# Shaping a nanobody against a bacterial DUF5615 domain-containing protein

The starting design is this nanobody: EVQLLESGGGEVQPGGSLRLSCAASGFTFRLYTMSWYRQAPGKQREWVSTIFSSGSTNYAESVKGRFTISRDNAKNTLYLQMSSLRAEDTAVYYCAKSRLELLGDYRWASYKPYWGQGTLVTVKP

Its target is a bacterial DUF5615 domain-containing protein: MRLKVDENLPEEVAELLRQAGHDASTVLEQGLGGRADPDIARVCATEGRALLTLDVDFANVRRYSPSDYQGLIVMRLARQDKPHVLGVVRRLIALLEREPVERRLWIVEEERVRVRE

Computed backbone of the complex, before any changes:
Amino acid sequence: MRLKVDENLPEEVAELLRQAGHDASTVLEQGLGGRADPDIARVCATEGRALLTLDVDFANVRRYSPSDYQGLIVMRLARQDKPHVLGVVRRLIALLEREPVERRLWIVEEERVRVRE
Amino acid sequence: EVQLLESGGGEVQPGGSLRLSCAASGFTFRLYTMSWYRQAPGKQREWVSTIFSSGSTNYAESVKGRFTISRDNAKNTLYLQMSSLRAEDTAVYYCAKSRLELLGDYRWASYKPYWGQGTLVTVKP
């Protein structure tokens, strides 16, 4: 699938997604670093990309309606060090091959995925 | 209630072909992502292939180029066309319905889709 990787994630996340056969683009590679959240969301919608981010503000369904996006994937983790994040991303990648995220909000935690719309 | 009924399994020689079917009921089939899984004796159940409601497909690396997943939404039926079968393809094959299309909280340790009863495919050595 096509994804946008937010700047708050390790760059290795995009590499893991690409190795799994996804079309991953990063906010930083597009020169969008430091842009406001609504701008990043608009770019994802315009490009037809699901957003993968650590920023929990994207989990606000009243501000970012999941029906307007190809997927909103918000990682809400107790720890944000690189090895921990990558471990959760590997599990997320397997799930993306099997379960639809289009027009859904996934809140991804260490022990569960919460699905909202 | 969700019901998934697999059929089409059997014995086949290496290099042979089989077509598995799964009759689905108890949900609006065309709206849901469907998958095939398999479980060889003494092994964990493993993912084989997925077809999304959009018609997009994904395959496990071990079956790419040999297996084709498809669906007939008018008949509420999921298919798996298997060709170039090998001994390592011997397993019980399960039709599965996606669970994450529903709103809710899903723990990784207990995550599983809805399963059918399975159909046995045996590829003779």

The nanobody's CDR3 loop pairs backbone to backbone with the target strand carrying Val113 and Val115, while CDR2 rests near the end of a target helix at Glu97 and Arg98. Numbering is sequential along each chain, and residues are the nanobody's unless marked as the target's. All structures and outcomes here are computed predictions, untested by experiment.

## The helix end and its neighbouring strand

Problem: The first candidate is p.Asn58Arg + p.Leu100Ile + p.Tyr111Leu. Asn58 hydrogen-bonds to the backbone of target Glu97, while Leu100 and Tyr111 both contact target Leu95 and Glu99. What happens to binding?

Solution: Predicted affinity is much higher, and this becomes the working design. Arg58 hydrogen-bonds to target His22 and the target Leu96 backbone, Ile100 keeps most of leucine's contacts, and Leu111 lies against target Leu95 and Val113. Leucine may suit that nonpolar patch, although no substitution can be credited alone.

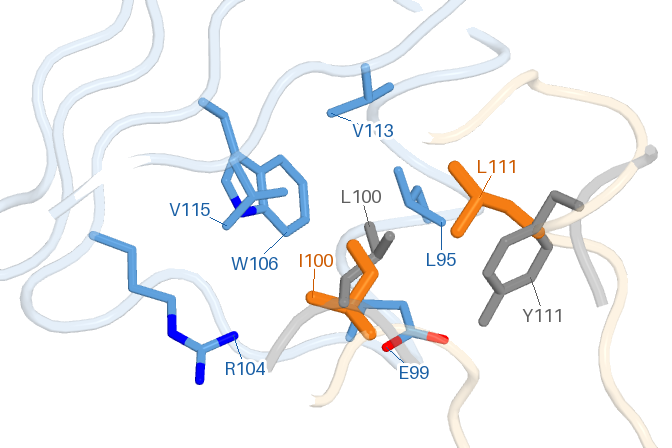
Substitutions p.Leu100Ile + p.Tyr111Leu, with old side chains gray, new ones orange, and target residues, including Leu95, Glu99 and Val113, blue. Dashes in these pictures mark polar contacts in a single prediction; the text counts only contacts that most of the models share.

Problem: Ser98 now only grazes target Arg98 and Glu99. What does p.Ser98Asn do?

Solution: It is predicted to impair binding severely and is dropped. No reliable bound arrangement emerges, and serine's sparse contacts do not explain why.

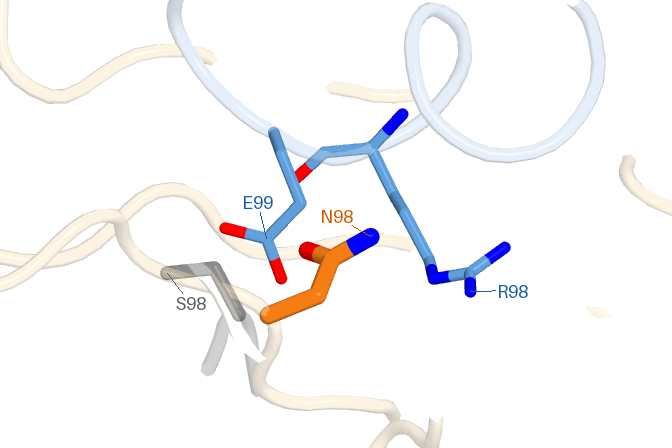
Substitution p.Ser98Asn, overlaid on the working design's pose, near target Arg98 and Glu99.

Problem: Thr33 in CDR1 brushes target Arg98 and Pro100, and Arg107 forms a salt bridge with target Glu111. How does p.Thr33Ser + p.Arg107Glu fare?

Solution: Predicted binding is stronger, and both substitutions are kept. Neither new residue makes much contact, though Phe52 regains its contact with target Glu99. Removing a positive charge near target Arg112 may outweigh the lost bridge, but Ser33 could also contribute.

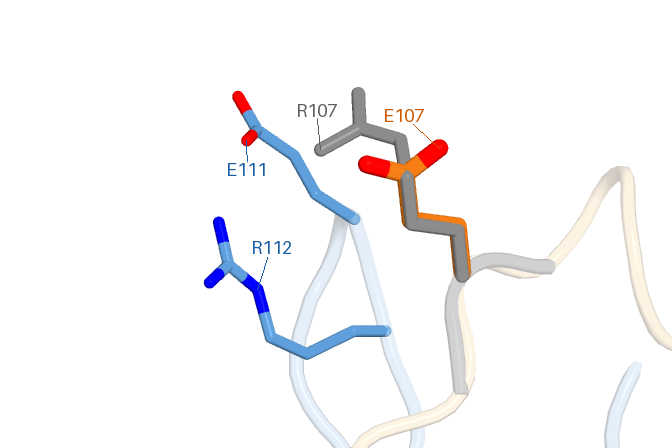
Substitution p.Arg107Glu beside target Glu111 and Arg112.

Problem: Ile100 touches target Glu99, Trp106 and Val115; Leu103 covers target Val115 through Glu117; Leu111 meets target Leu95 and Val113. What follows from p.Ile100Phe + p.Leu103Asp + p.Leu111Phe?

Solution: Predicted affinity is much lower, so the working design stands. Phe100 reaches more target residues, but Phe111 loses target Val113, and Asp103 sits near the like-charged target Glu117. Repulsion and a poorer fit at position 111 are plausible causes.

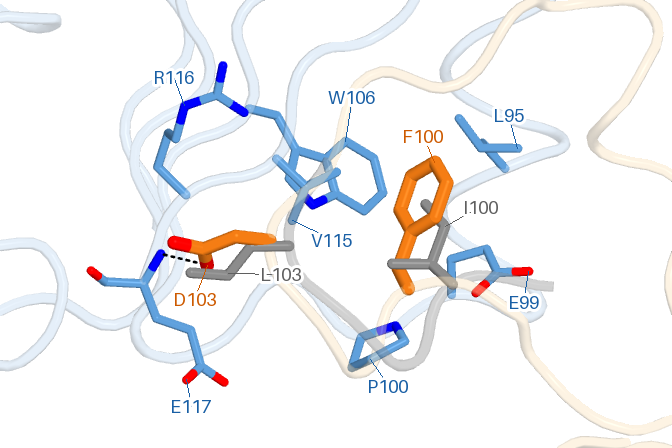
Substitutions p.Ile100Phe + p.Leu103Asp among target residues including Glu99, Trp106, Val115 and Glu117.

Problem: Asp105 forms salt bridges with target Arg114 and Arg116, while Glu107 skims target Glu111 and Arg112. What is the effect of p.Asp105Gly + p.Glu107Arg?

Solution: The pair is predicted to impair binding and is set aside. Glycine cannot form those bridges, and Arg107 does not recover its own. Both substitutions remove negative charge beside an arginine-rich strand, which probably reduces attraction.

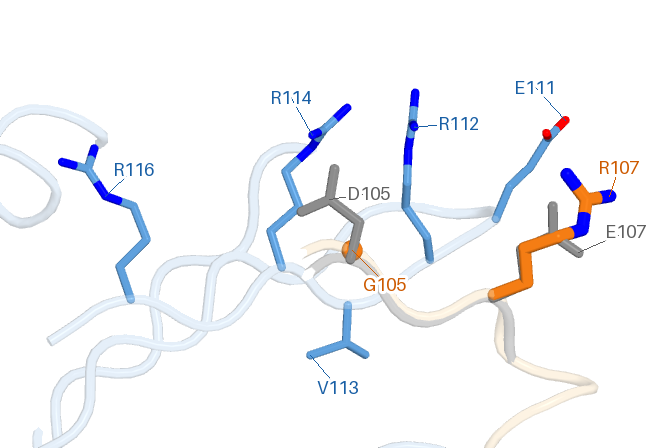
Substitutions p.Asp105Gly + p.Glu107Arg along target Glu111, Arg112, Arg114 and Arg116.

Problem: Phe52 rests on target Glu99 and Pro100, and Leu103 on target Val115 through Glu117. Where does p.Phe52Tyr + p.Leu103Val lead?

Solution: Predicted binding is about the same, and neither is adopted. Tyr52 keeps target Pro100 and hydrogen-bonds to the target Leu96 backbone, while Val103 retains leucine's partners. These similar side chains seem to do similar jobs.

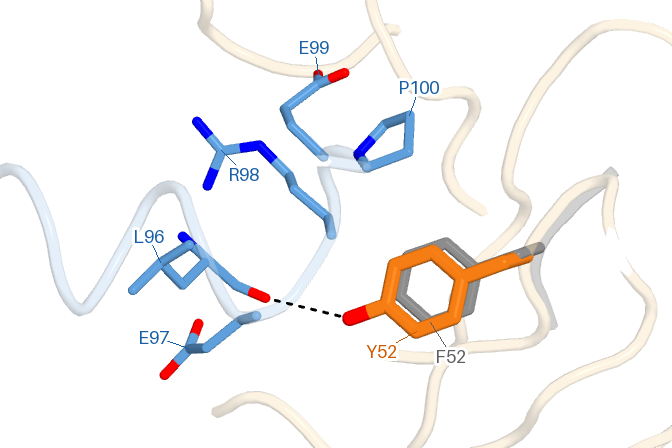
Substitution p.Phe52Tyr against target Leu96 through Pro100.

## CDR3 across the helix and strands

Problem: Trp108 nestles among target Arg91, Leu95, Val108 and Val113, hydrogen-bonding to the target backbone from Glu109 to Glu111. Leu103 lies along target Val115 through Glu117, and Pro113 against target Arg98. How does p.Leu103Glu + p.Trp108His + p.Pro113Trp compare?

Solution: Predicted binding is far weaker, and the candidate is discarded without a dependable pose. Histidine may underfill tryptophan's site, but charge at 103 or bulk at 113 could also be responsible.

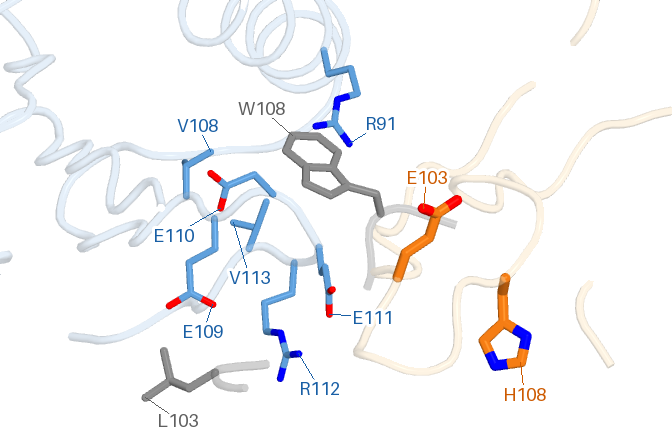
Substitutions p.Leu103Glu + p.Trp108His, overlaid on the working design's pose, with target Arg91 and Val108 through Val113.

Problem: Trp108 spans the target's helix at Leu95 and its strand at Val113. What does p.Trp108Pro do alone?

Solution: Predicted affinity is far lower, so tryptophan stays. The complex cannot be placed with confidence. Proline lacks both the broad aromatic surface and a backbone NH, so it probably sacrifices packing and hydrogen bonds together.

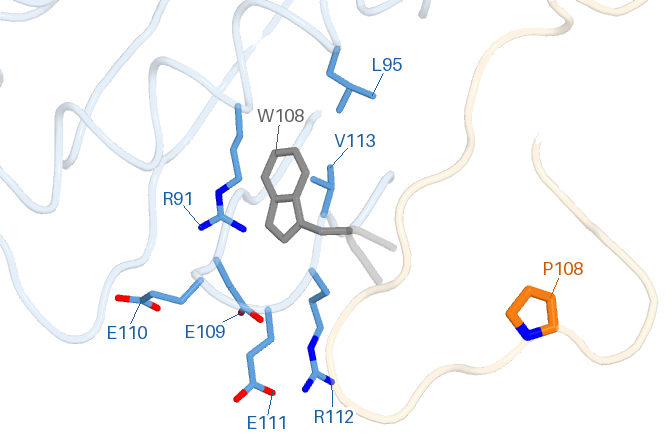
Substitution p.Trp108Pro, overlaid on the working design's pose, near target Arg91, Leu95 and Glu109 through Val113.

Problem: The same Trp108 combines nonpolar packing with hydrogen bonds to the target backbone. What about p.Trp108Gln?

Solution: This too is predicted to impair binding greatly and is rejected, again with no trustworthy pose. Glutamine can donate hydrogen bonds, which suggests that the size and shape of tryptophan's ring matter.

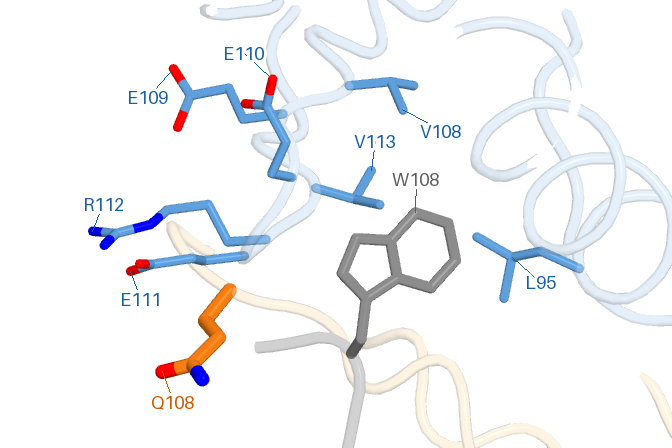
Substitution p.Trp108Gln, overlaid on the working design's pose, near target Leu95 and Val108 through Val113.

## Around target Arg98 and Glu99

Problem: The backbone of Arg99 hydrogen-bonds to target Glu99, and Pro113 leans on target Arg98. What comes of p.Arg99Val + p.Pro113Asp?

Solution: Predicted binding is much weaker, and the pair is dropped. Its placement is uncertain. Although aspartate could attract target Arg98, either substitution may disturb the shape of CDR3 near its base.

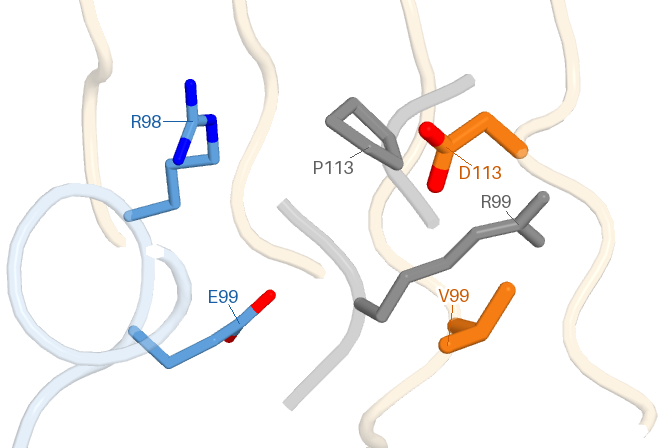
Substitutions p.Arg99Val + p.Pro113Asp near target Arg98 and Glu99.

Problem: Ile100 contacts target Trp106 and Val115 and bonds through its backbone to target Glu99; Glu107 hardly reaches target Glu111 and Arg112. How does p.Ile100Pro + p.Glu107Ser perform?

Solution: Predicted affinity is lower, and neither is kept. Pro100 loses both the packing and the hydrogen bond, as fits its missing NH. That likely outweighs new contacts from Ser33 and Phe52 to target Arg98, though Ser107 may share responsibility.

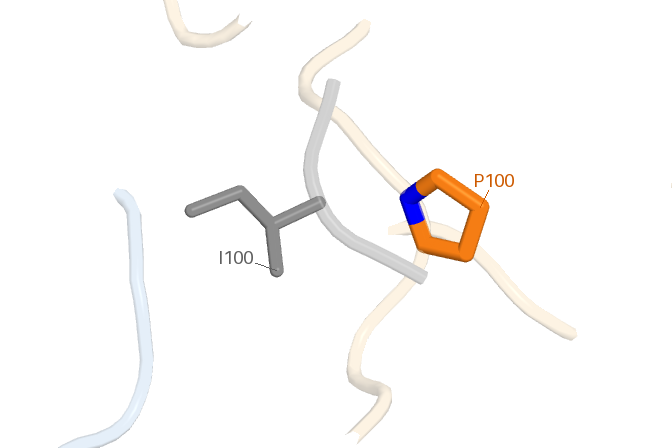
Substitution p.Ile100Pro, with the earlier nanobody overlaid on the candidate's pose.

Problem: Ser98 still only grazes target Arg98 and Glu99. What does p.Ser98Asn do in the present working design?

Solution: Here it is predicted to improve binding and is carried forward. Asn98 rests against target Arg98 and hydrogen-bonds to its backbone, perhaps compensating for Ile100 losing target Trp106 and Val115. Only p.Thr33Ser + p.Arg107Glu separates this candidate from the earlier attempt, so context appears to matter, although the contacts do not explain the reversal.

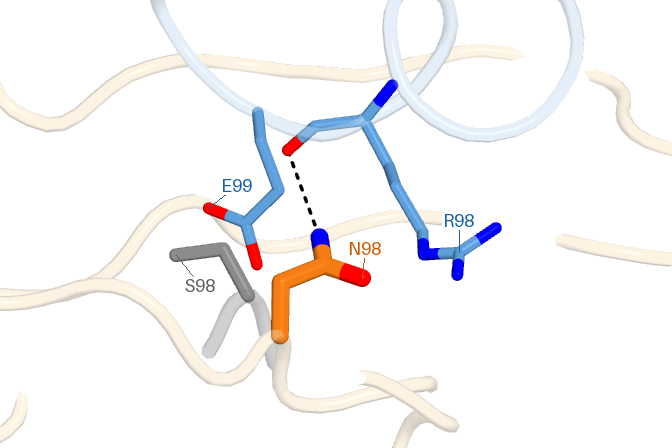
Substitution p.Ser98Asn beside target Arg98 and Glu99.

Problem: Asn98 bonds to target Arg98, which Lys112 merely brushes, and Leu103 covers target Val115 through Glu117. What results from p.Asn98Ser + p.Leu103Ser + p.Lys112Asp?

Solution: Predicted affinity is essentially unchanged, and the working design stands. All three new residues make little contact, but Ile100 regains target Trp106 and Val115, so gains and losses may cancel.

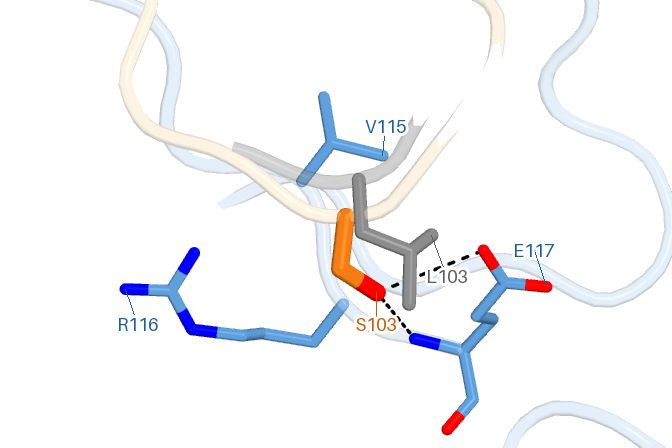
Substitution p.Leu103Ser beside target Val115, Arg116 and Glu117.

## The strand edge and CDR2

Problem: Tyr106 pairs its backbone with target Val113 and lies on target Val115, while Glu107 sits loosely by target Glu111 and Arg112. What does p.Tyr106Glu + p.Glu107Asn bring?

Solution: Predicted binding is far weaker, so both are discarded. No convincing pose emerges. Replacing an aromatic ring with a charge beside valine plausibly harms the strand pairing, but the two effects are not separated.

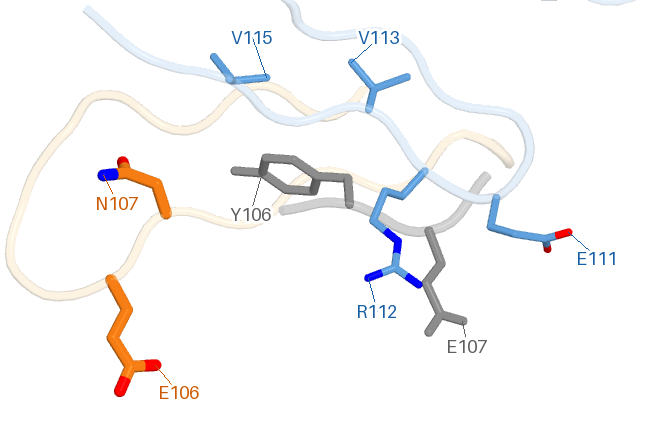
Substitutions p.Tyr106Glu + p.Glu107Asn, overlaid on the working design's pose, with target Glu111, Arg112, Val113 and Val115.

Problem: Arg58 bonds to the target Leu96 backbone, Asp105 bridges target Arg114 and Arg116, and Glu107 skims target Glu111 and Arg112. How does p.Arg58Val + p.Asp105Glu + p.Glu107Lys fare?

Solution: It is predicted to impair binding sharply and is not adopted. Without a reliable pose, the causes are tentative: valine lacks a hydrogen-bonding side chain, the longer glutamate may misplace its charge, and lysine may repel target Arg112.

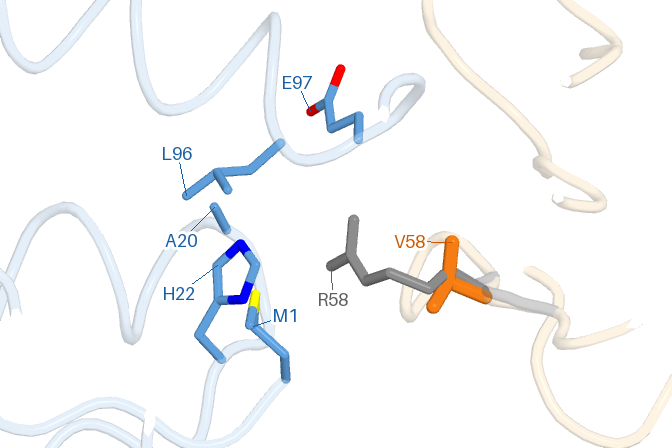
Substitution p.Arg58Val, overlaid on the working design's pose, near target His22, Leu96 and Glu97.

## The whole interface

The best design carries p.Thr33Ser + p.Asn58Arg + p.Ser98Asn + p.Leu100Ile + p.Arg107Glu + p.Tyr111Leu, and its predicted affinity is much higher than at the start.

Its sequence is: EVQLLESGGGEVQPGGSLRLSCAASGFTFRLYSMSWYRQAPGKQREWVSTIFSSGSTRYAESVKGRFTISRDNAKNTLYLQMSSLRAEDTAVYYCAKNRIELLGDYEWASLKPYWGQGTLVTVKP

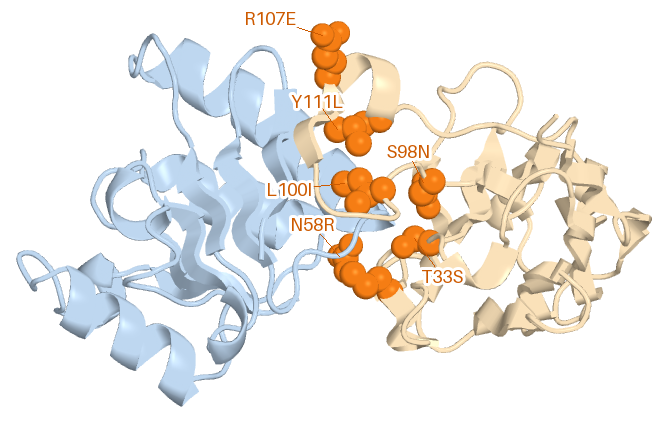
The final complex, with the target pale blue, the nanobody pale orange and substituted side chains as orange spheres.

The predictions favor a CDR3 that pairs with the target's strand and fills the space beside its helix. The clearest requirement is tryptophan at 108. Combined substitutions also suggest an aromatic at 106, aspartate at 105 facing the target's arginines, aliphatic side chains at 100 and 111, and glutamate over a positive residue at 107. At the helix end, the favored design uses Arg58 and Asn98 for hydrogen bonds, the latter depending on context, with Phe52 and Pro113 for packing.

Position 103 appears to tolerate smaller neutral residues, whereas both candidates with an acid there have much weaker predicted binding. The predictions also argue against replacing Trp108, putting proline at 100, or changing Arg99 and Pro113 together.